# Side-chain substitutions in a minibinder against holo-[acyl-carrier-protein] synthase

A surface that mixes charged and nonpolar side chains poses a chemical problem: a binder has to cover the greasy parts without stripping water from charges that it leaves unpaired. This site on Thermodesulfovibrio holo-[acyl-carrier-protein] synthase was such a surface, with lysines, arginines and glutamates lying among phenylalanine, leucine and methionine. All structures and binding outcomes here were predicted by computation, and none came from an assay.

Target sequence: MIEGIGVDIVAIERIKKMYEKFGRKFLERLFTEKEINYSFNHSNPFPHLAARFAAKEAIIKALKKPDGLNLKDIEIINSSDGSPVVKIGKIYNKKIFLSISHEKTHTVALALVVDVKS

Starting minibinder, 80 residues: MNKAKVEARYEGNITYIKLIGENGNELEFKSSSSEAKVLAELLIEKAEEGDTFESLRSVVREYAALQPPGDYEILKDKLQ

Predicted structure:
Amino acid sequence: MIEGIGVDIVAIERIKKMYEKFGRKFLERLFTEKEINYSFNHSNPFPHLAARFAAKEAIIKALKKPDGLNLKDIEIINSSDGSPVVKIGKIYNKKIFLSISHEKTHTVALALVVDVKS
Amino acid sequence: MNKAKVEARYEGNITYIKLIGENGNELEFKSSSSEAKVLAELLIEKAEEGDTFESLRSVVREYAALQPPGDYEILKDKLQ
Repeated sequence: MIEGIGVDIVAIERIKKMYEKFGRKFLERLFTEKEINYSFNHSNPFPHLAARFAAKEAIIKALKKPDGLNLKDIEIINSSDGSPVVKIGKIYNKKIFLSISHEKTHTVALALVVDVKS
Repeated sequence: MNKAKVEARYEGNITYIKLIGENGNELEFKSSSSEAKVLAELLIEKAEEGDTFESLRSVVREYAALQPPGDYEILKDKLQ
């Protein structure tokens, strides 16, 4: 049974500007160490950070009861084929489908949350 | 005086941020964005470090301009 759907669009410049103003403290409040390291292994880390941020926001919007769930509790990593994989530290008995798309200035993420206890 | 004060309040998923400066200068801002709580915490730290009202106001307005429509509202922006 579908619990919810979420969509979020993020200006890459938003992430960049906040990093420029607050430095690594900003990133550490929103992203895991793995996400930061992955992103900074690219010449331009900000599209990767923005994609992860949009994904986390979309997932939160798709959840009916996100109580106590912070953005850092959701980890977006890449599998060996490059596709995004969602890890959440809490057990929800749910399956999350995630799609991410981007262009030069913006990224969009869509999350579908399915309750697997039906 | 050149000291700024930052107050934050949270109601559900809404973060309210109030910047208070000299001579009745103030900015009130609310956002439903998940990272707005992080912004509030960082602004409080900046104010404790001695950042001015105008410096903090500039950050909030730049942040707001990069938000999707409907995710935020500037409730008051008073300059004397």

The binder met the target with helix 1, whose contacts ran from Ser34 to Lys46, and with helix 2 and the following loop, from Val59 to Gln67. Each variant was made from the running best and compared with it.

## L66A

L66A greatly weakened predicted binding. Binder Leu66, on helix 2, had rested against target Glu13, Arg14 and Lys17, and with alanine no reliable complex emerged. A methyl group was probably too small to cover the carbon stems of those charged side chains. Leucine was retained.

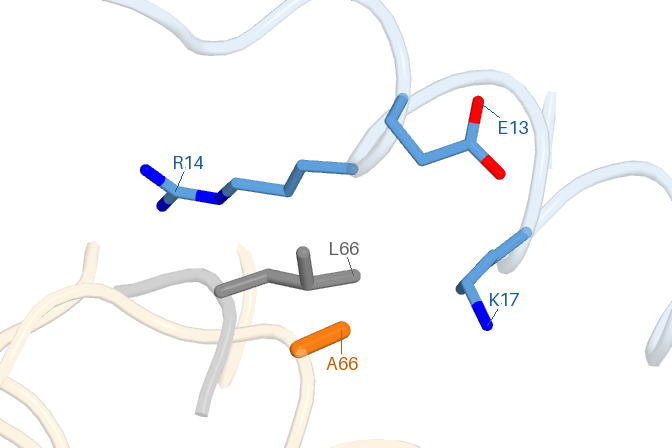
L66A beside target Glu13, Arg14 and Lys17, with the old side chain in gray, the new one in orange and target residues in blue. Here and below, any dashes link polar atoms that lie close in one sampled model; some don't hold up in repeat predictions, and the text doesn't count them.

## L39M

The binding outlook for L39M was likely neutral. On helix 1, binder Leu39 touched target Phe22, and methionine reached Met18 as well. The longer, flexible side chain seemed to suit this nonpolar patch, but the added contact brought no clear advantage, and it was not kept.

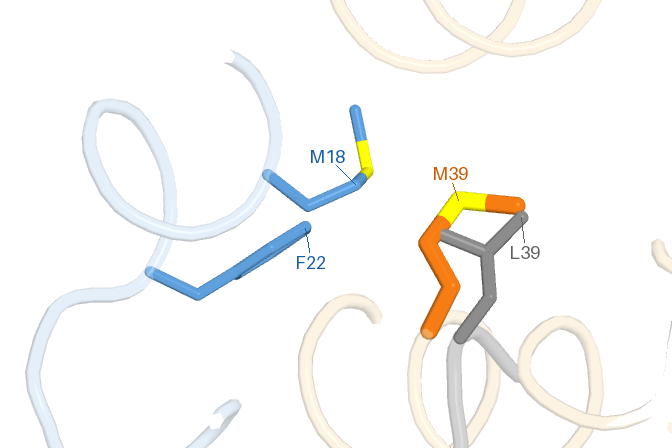
L39M with target Met18 and Phe22.

## E45D

Applied to this binder, E45D was predicted to be neutral for binding. Glu45 on binder helix 1 formed salt bridges with target Lys25 and Arg29. The shorter aspartate held only Arg29, which binder Leu42 now also touched. Preserving the negative charge may have been enough. The starting design remained the running best.

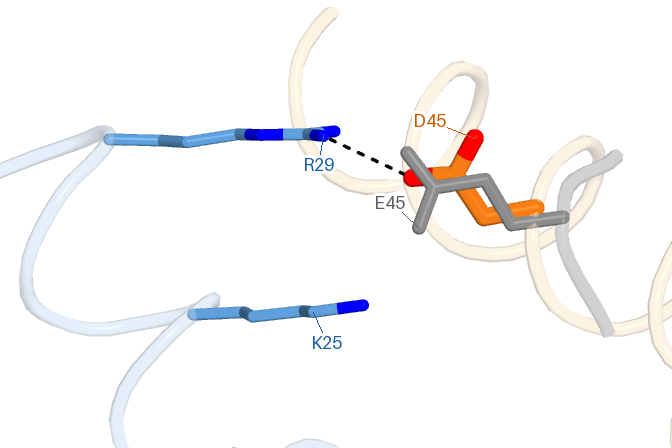
E45D with target Lys25 and Arg29.

## V38I

The V38I variant was assessed next, and its computed binding was on par with that of the running best. Both side chains lay against target Arg29 and Leu30 from helix 1. Isoleucine kept the branched, nonpolar character, and its extra carbon found no new partner. Valine stayed.

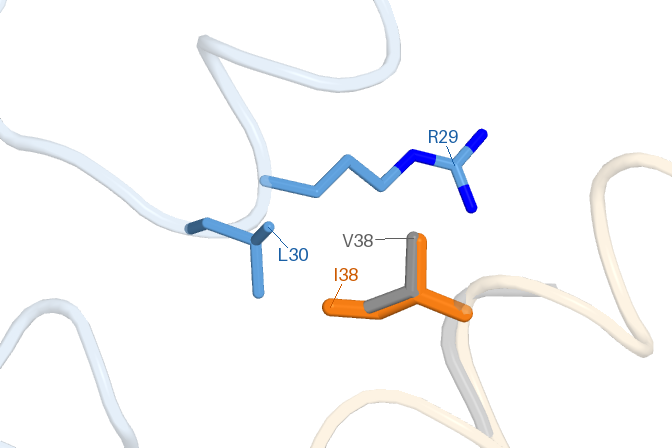
V38I with target Arg29 and Leu30.

## E62Q/L66I

E62Q/L66I sharply weakened modelled binding. On binder helix 2, Glu62 had formed a salt bridge with target Lys17, beside the patch covered by binder Leu66. The variant could not be placed on the target with confidence. Either the lost charge or isoleucine's branching close to the backbone could have been responsible, and neither substitution was kept.

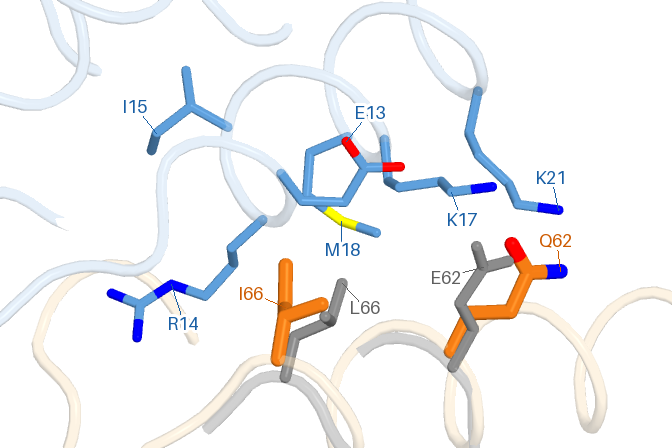
E62Q/L66I laid onto the earlier design's pose, with target Glu13, Arg14, Ile15, Lys17, Met18 and Lys21.

## V59T/Q67L

For V59T/Q67L, the predicted binding outlook was positive. On binder helix 2, Thr59 preserved valine's contacts with target Lys21 and Phe22 and added a hydrogen bond to Lys21. In the binder loop, Leu67 lay against target Arg14 as glutamine had, perhaps matching the arginine's carbon stem better.

Elsewhere, binder Ser34 lost its backbone hydrogen bond to target Glu57 and its contact with target Leu71, and binder Glu62 lost its salt bridge to target Lys17. Neither substitution could be credited alone. Both were carried forward in the new running best.

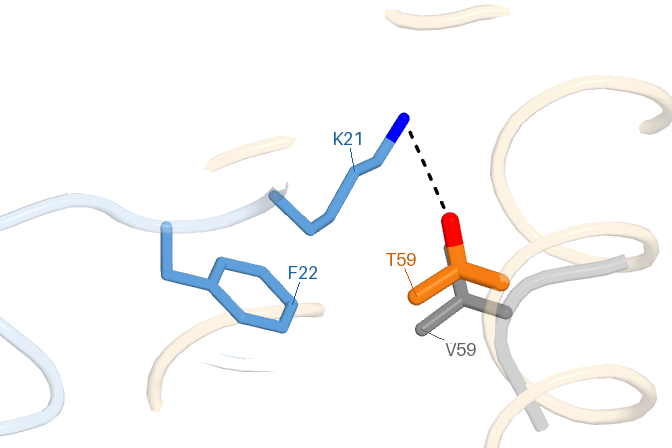
V59T with target Lys21 and Phe22.

## L43Y/L66Q

L43Y/L66Q was predicted to be highly detrimental to binding. Leu43 on binder helix 1 had only grazed target Phe22, whereas tyrosine settled against it. Binder Gln66 kept target Arg14 but gave up Glu13 and Lys17. Gains elsewhere, including the restored salt bridge from binder Glu62 to target Lys17, did not compensate. The cost could not be divided between the two substitutions, and both were dropped.

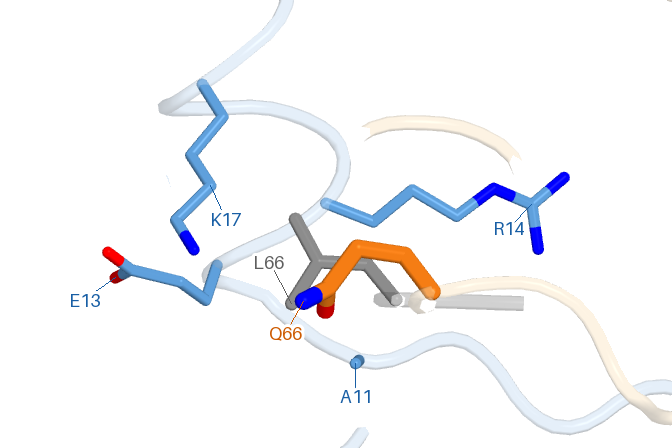
L66Q with target Ala11, Glu13, Arg14 and Lys17.

## P68E

For the P68E variant, computed binding was weaker than that of the running best. Pro68 in the binder loop only brushed target Arg14, and glutamate found no lasting partner despite the nearby positive charge. Binder Leu66 also lost contact with target Glu13. Proline, which was retained, may have helped by stiffening the loop after helix 2.

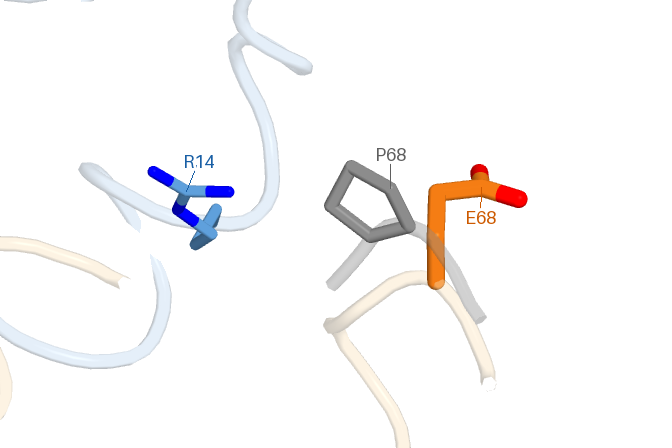
P68E with target Arg14.

## L66N

L66N weakened predicted binding. Of the target residues that leucine had covered, asparagine kept Arg14 and lost Glu13 and Lys17. Binder Ser34 and Glu62 recovered their earlier interactions, yet this was not enough. A short polar amide was apparently a poor replacement for leucine's broad nonpolar surface, and it was set aside.

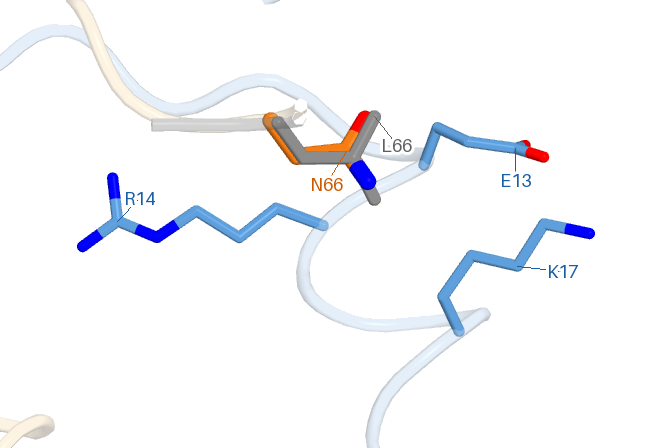
L66N with target Glu13, Arg14 and Lys17.

## L43W

The binding outlook for L43W was likely negative. Tryptophan pressed against target Phe22, which leucine had scarcely reached, and binder Leu39 gained contact with target Phe26. These contacts did not explain the decline, although the large ring may have been awkward to accommodate. Leucine stayed.

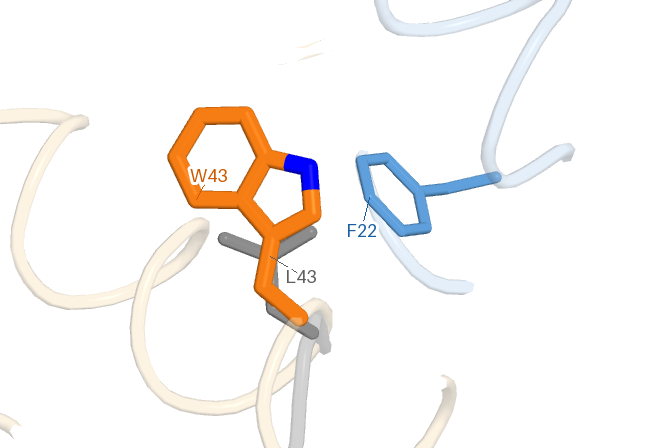
L43W with target Phe22.

## L43F/L66P

Applied to the running best, L43F/L66P was predicted to be strongly detrimental to binding. Binder Phe43 met target Phe22, but binder Pro66 held none of leucine's contacts. Proline lacks the backbone hydrogen that a helix uses for bonding, so it may also have distorted the end of helix 2. Its effect was not isolated, and the pair was discarded.

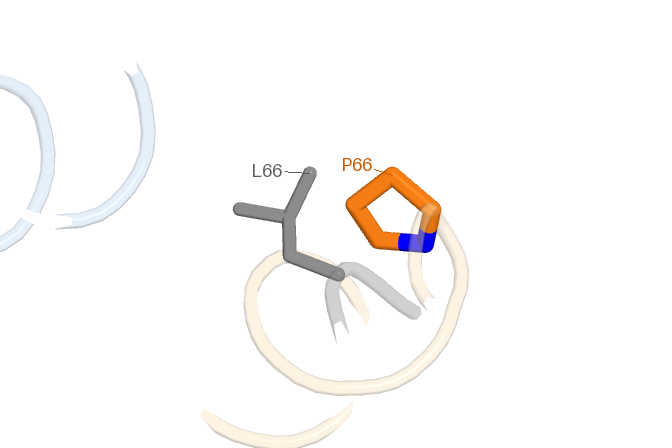
L66P, with the old binder laid onto the new pose and no target residue close enough to be drawn.

## E41R

When the E41R variant was assessed, its modelled binding was far weaker than that of the running best. Glu41 on binder helix 1 had formed a salt bridge with target Arg29. Arginine still touched that residue but set two positive charges side by side, presumably turning attraction into repulsion. Binder Thr59 also lost its hydrogen bond to target Lys21. Glutamate was retained.

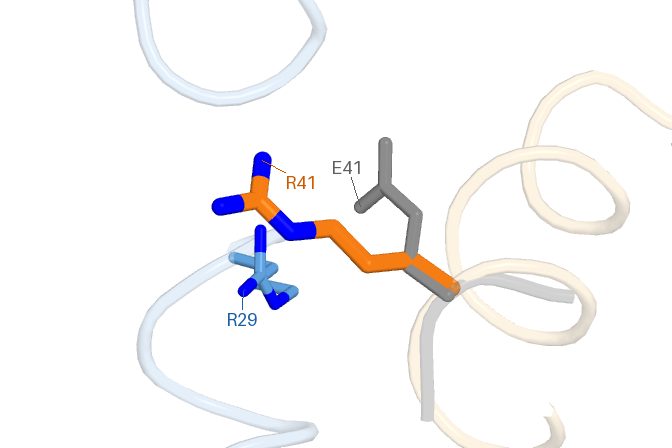
E41R with target Arg29.

## E35D

E35D improved predicted binding. Like the glutamate it replaced, Asp35 on binder helix 1 formed a salt bridge with target Arg14 and lay against Leu30 and Phe53, although it sat near the like charge of target Glu57. Neighbouring binder Ser34 regained its backbone hydrogen bond to target Glu57 and its contact with target Leu71. The shorter acid may have let this end of the helix seat more closely. This variant became the running best.

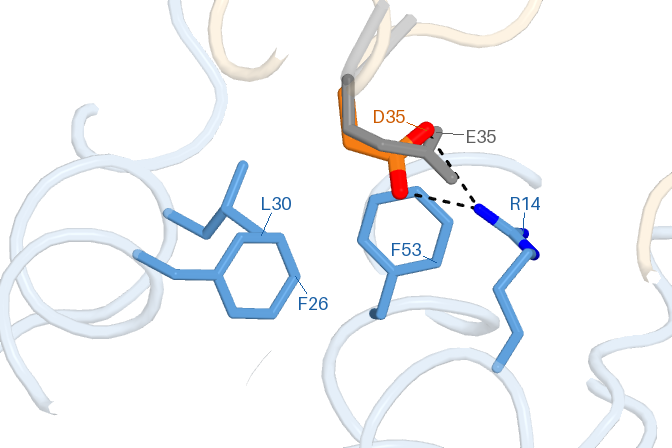
E35D with target Arg14, Phe26, Leu30 and Phe53.

## L43M

L43M had a likely neutral binding outlook. Methionine made fuller contact with target Phe22 than leucine did. Its flexibility may explain why it was tolerated where tryptophan was not, but reaching this ring again gave no advantage. The running best was unchanged.

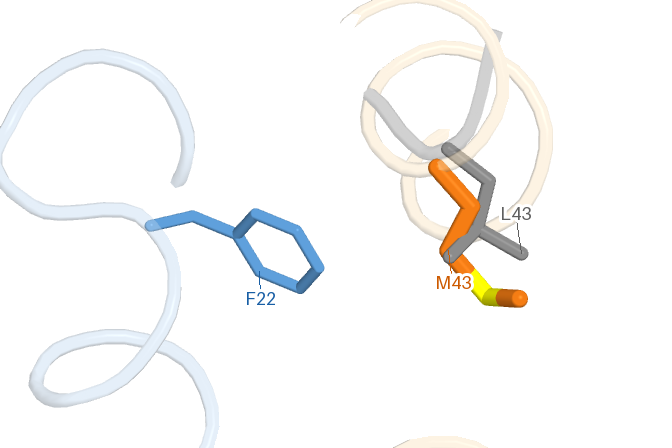
L43M with target Phe22.

## E45R

In this binder, E45R was predicted to be very detrimental to binding. The salt bridges to target Lys25 and Arg29 disappeared, and arginine made no stable contact in their place. Binder Thr59 also stopped resting against target Lys21. Together with the earlier tolerance of aspartate, this suggested that charge mattered more than exact length at binder position 45. Glutamate stayed.

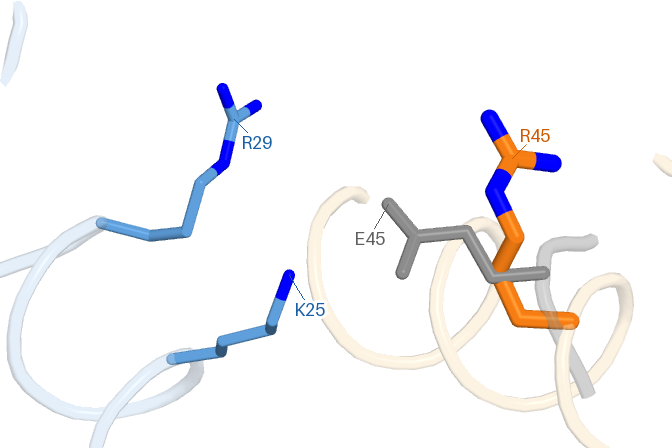
E45R with target Lys25 and Arg29.

## D35H/L67W

The D35H/L67W variant was computed to bind far more weakly than the running best. Binder His35 exchanged the salt bridge with target Arg14 for a hydrogen bond, keeping target Phe53 but losing Leu30. Binder Trp67, despite its size, hardly reached target Arg14. Binder Ser34 lost the interactions it had regained, and binder Leu39 lost a contact it had by then made with target Met18. Either substitution could have loosened the fit, and neither was kept.

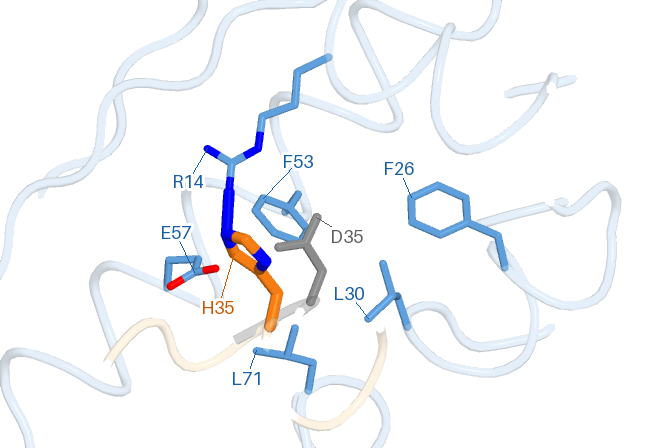
D35H with target Arg14, Phe26, Leu30, Phe53, Glu57 and Leu71.

## E62A/Y63L

E62A/Y63L severely weakened predicted binding, leaving no trustworthy bound arrangement. In the running best, binder Glu62 only skimmed target Lys21, whereas its helix 2 neighbour Tyr63 lay against target Arg14 and Met18. Loss of the aromatic ring was therefore the more plausible cause, though it was not tested alone. The pair was dropped.

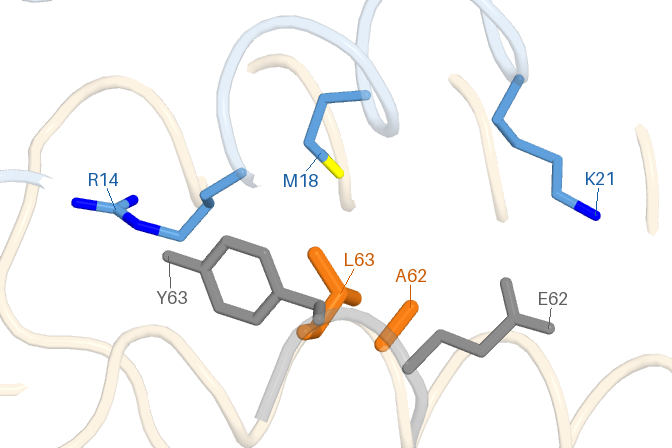
E62A/Y63L laid onto the earlier design's pose, with target Arg14, Met18 and Lys21.

## D35L/E45Q

The predicted binding outlook for D35L/E45Q was strongly negative. Binder Leu35 touched target Arg14, Phe26, Leu30 and Phe53 but could form no salt bridge, and binder Gln45 merely leaned on target Lys25. The backbone hydrogen bond between binder Ser34 and target Glu57 also went. Wider nonpolar contact apparently could not make up for removing both acids, whose separate contributions remained unresolved. Both acids were retained.

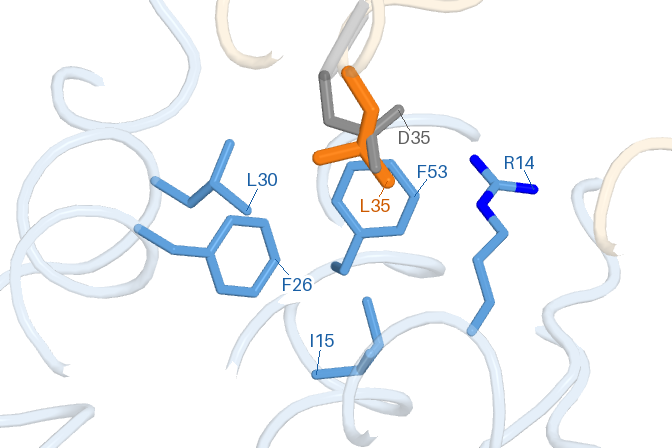
D35L with target Arg14, Ile15, Phe26, Leu30 and Phe53.

## L39Y

Applied to the running best, L39Y was predicted to be detrimental to binding. Tyrosine touched target Met18 and Phe22, as leucine did. Binder Thr59 lost contact with target Phe22, while binder Glu62 gained contact with target Lys17. Since methionine had been tolerated here, the rigid ring may have crowded the patch and nudged helix 2. Leucine stayed.

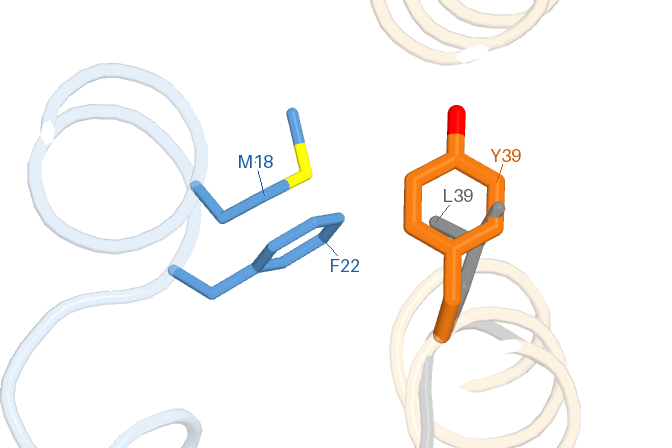
L39Y with target Met18 and Phe22.

## E35D/V59T/Q67L

The best design overall carried E35D/V59T/Q67L. Its predicted binding was far better than that of the starting design, and its interface was modelled with confidence.

Final sequence: MNKAKVEARYEGNITYIKLIGENGNELEFKSSSSDAKVLAELLIEKAEEGDTFESLRSTVREYAALLPPGDYEILKDKLQ

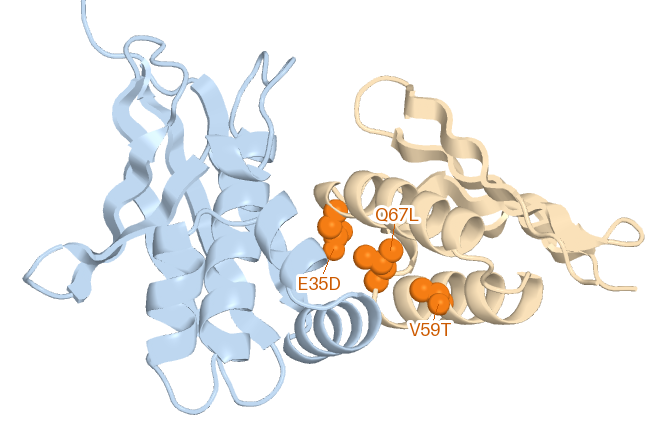
The whole final complex, with the target in pale blue, the binder in pale orange and the side chains that differ from the start as orange spheres.

## What the target wanted from a binder

The predictions favored acids along binder helix 1, facing the target's positive charges: Asp35 opposite target Arg14, Glu41 opposite target Arg29, and Glu45 opposite target Lys25 and Arg29. The shorter acid was preferred at binder position 35, while either served at 45. Binder Ser34 added hydrogen bonds to target Glu57, though it was never varied.

Between these charges, the favored designs used moderately sized nonpolar side chains. Binder Val38, Leu39 and Leu42 together covered target Met18, Phe22, Phe26 and Leu30, with isoleucine tolerated at binder position 38 and methionine at 39 and 43. On helix 2 and the loop, the predictions favored keeping binder Leu66, since every variant that replaced it fared worse, along with Pro68 and probably Tyr63. Binder Thr59 and Leu67 were supported only as a pair.

The changes to avoid, according to these predictions, were positive charges at binder positions 41 and 45, removal of the acids at 35 and 45 together, bulky aromatic rings at 39 and 43, and small or polar side chains at 66.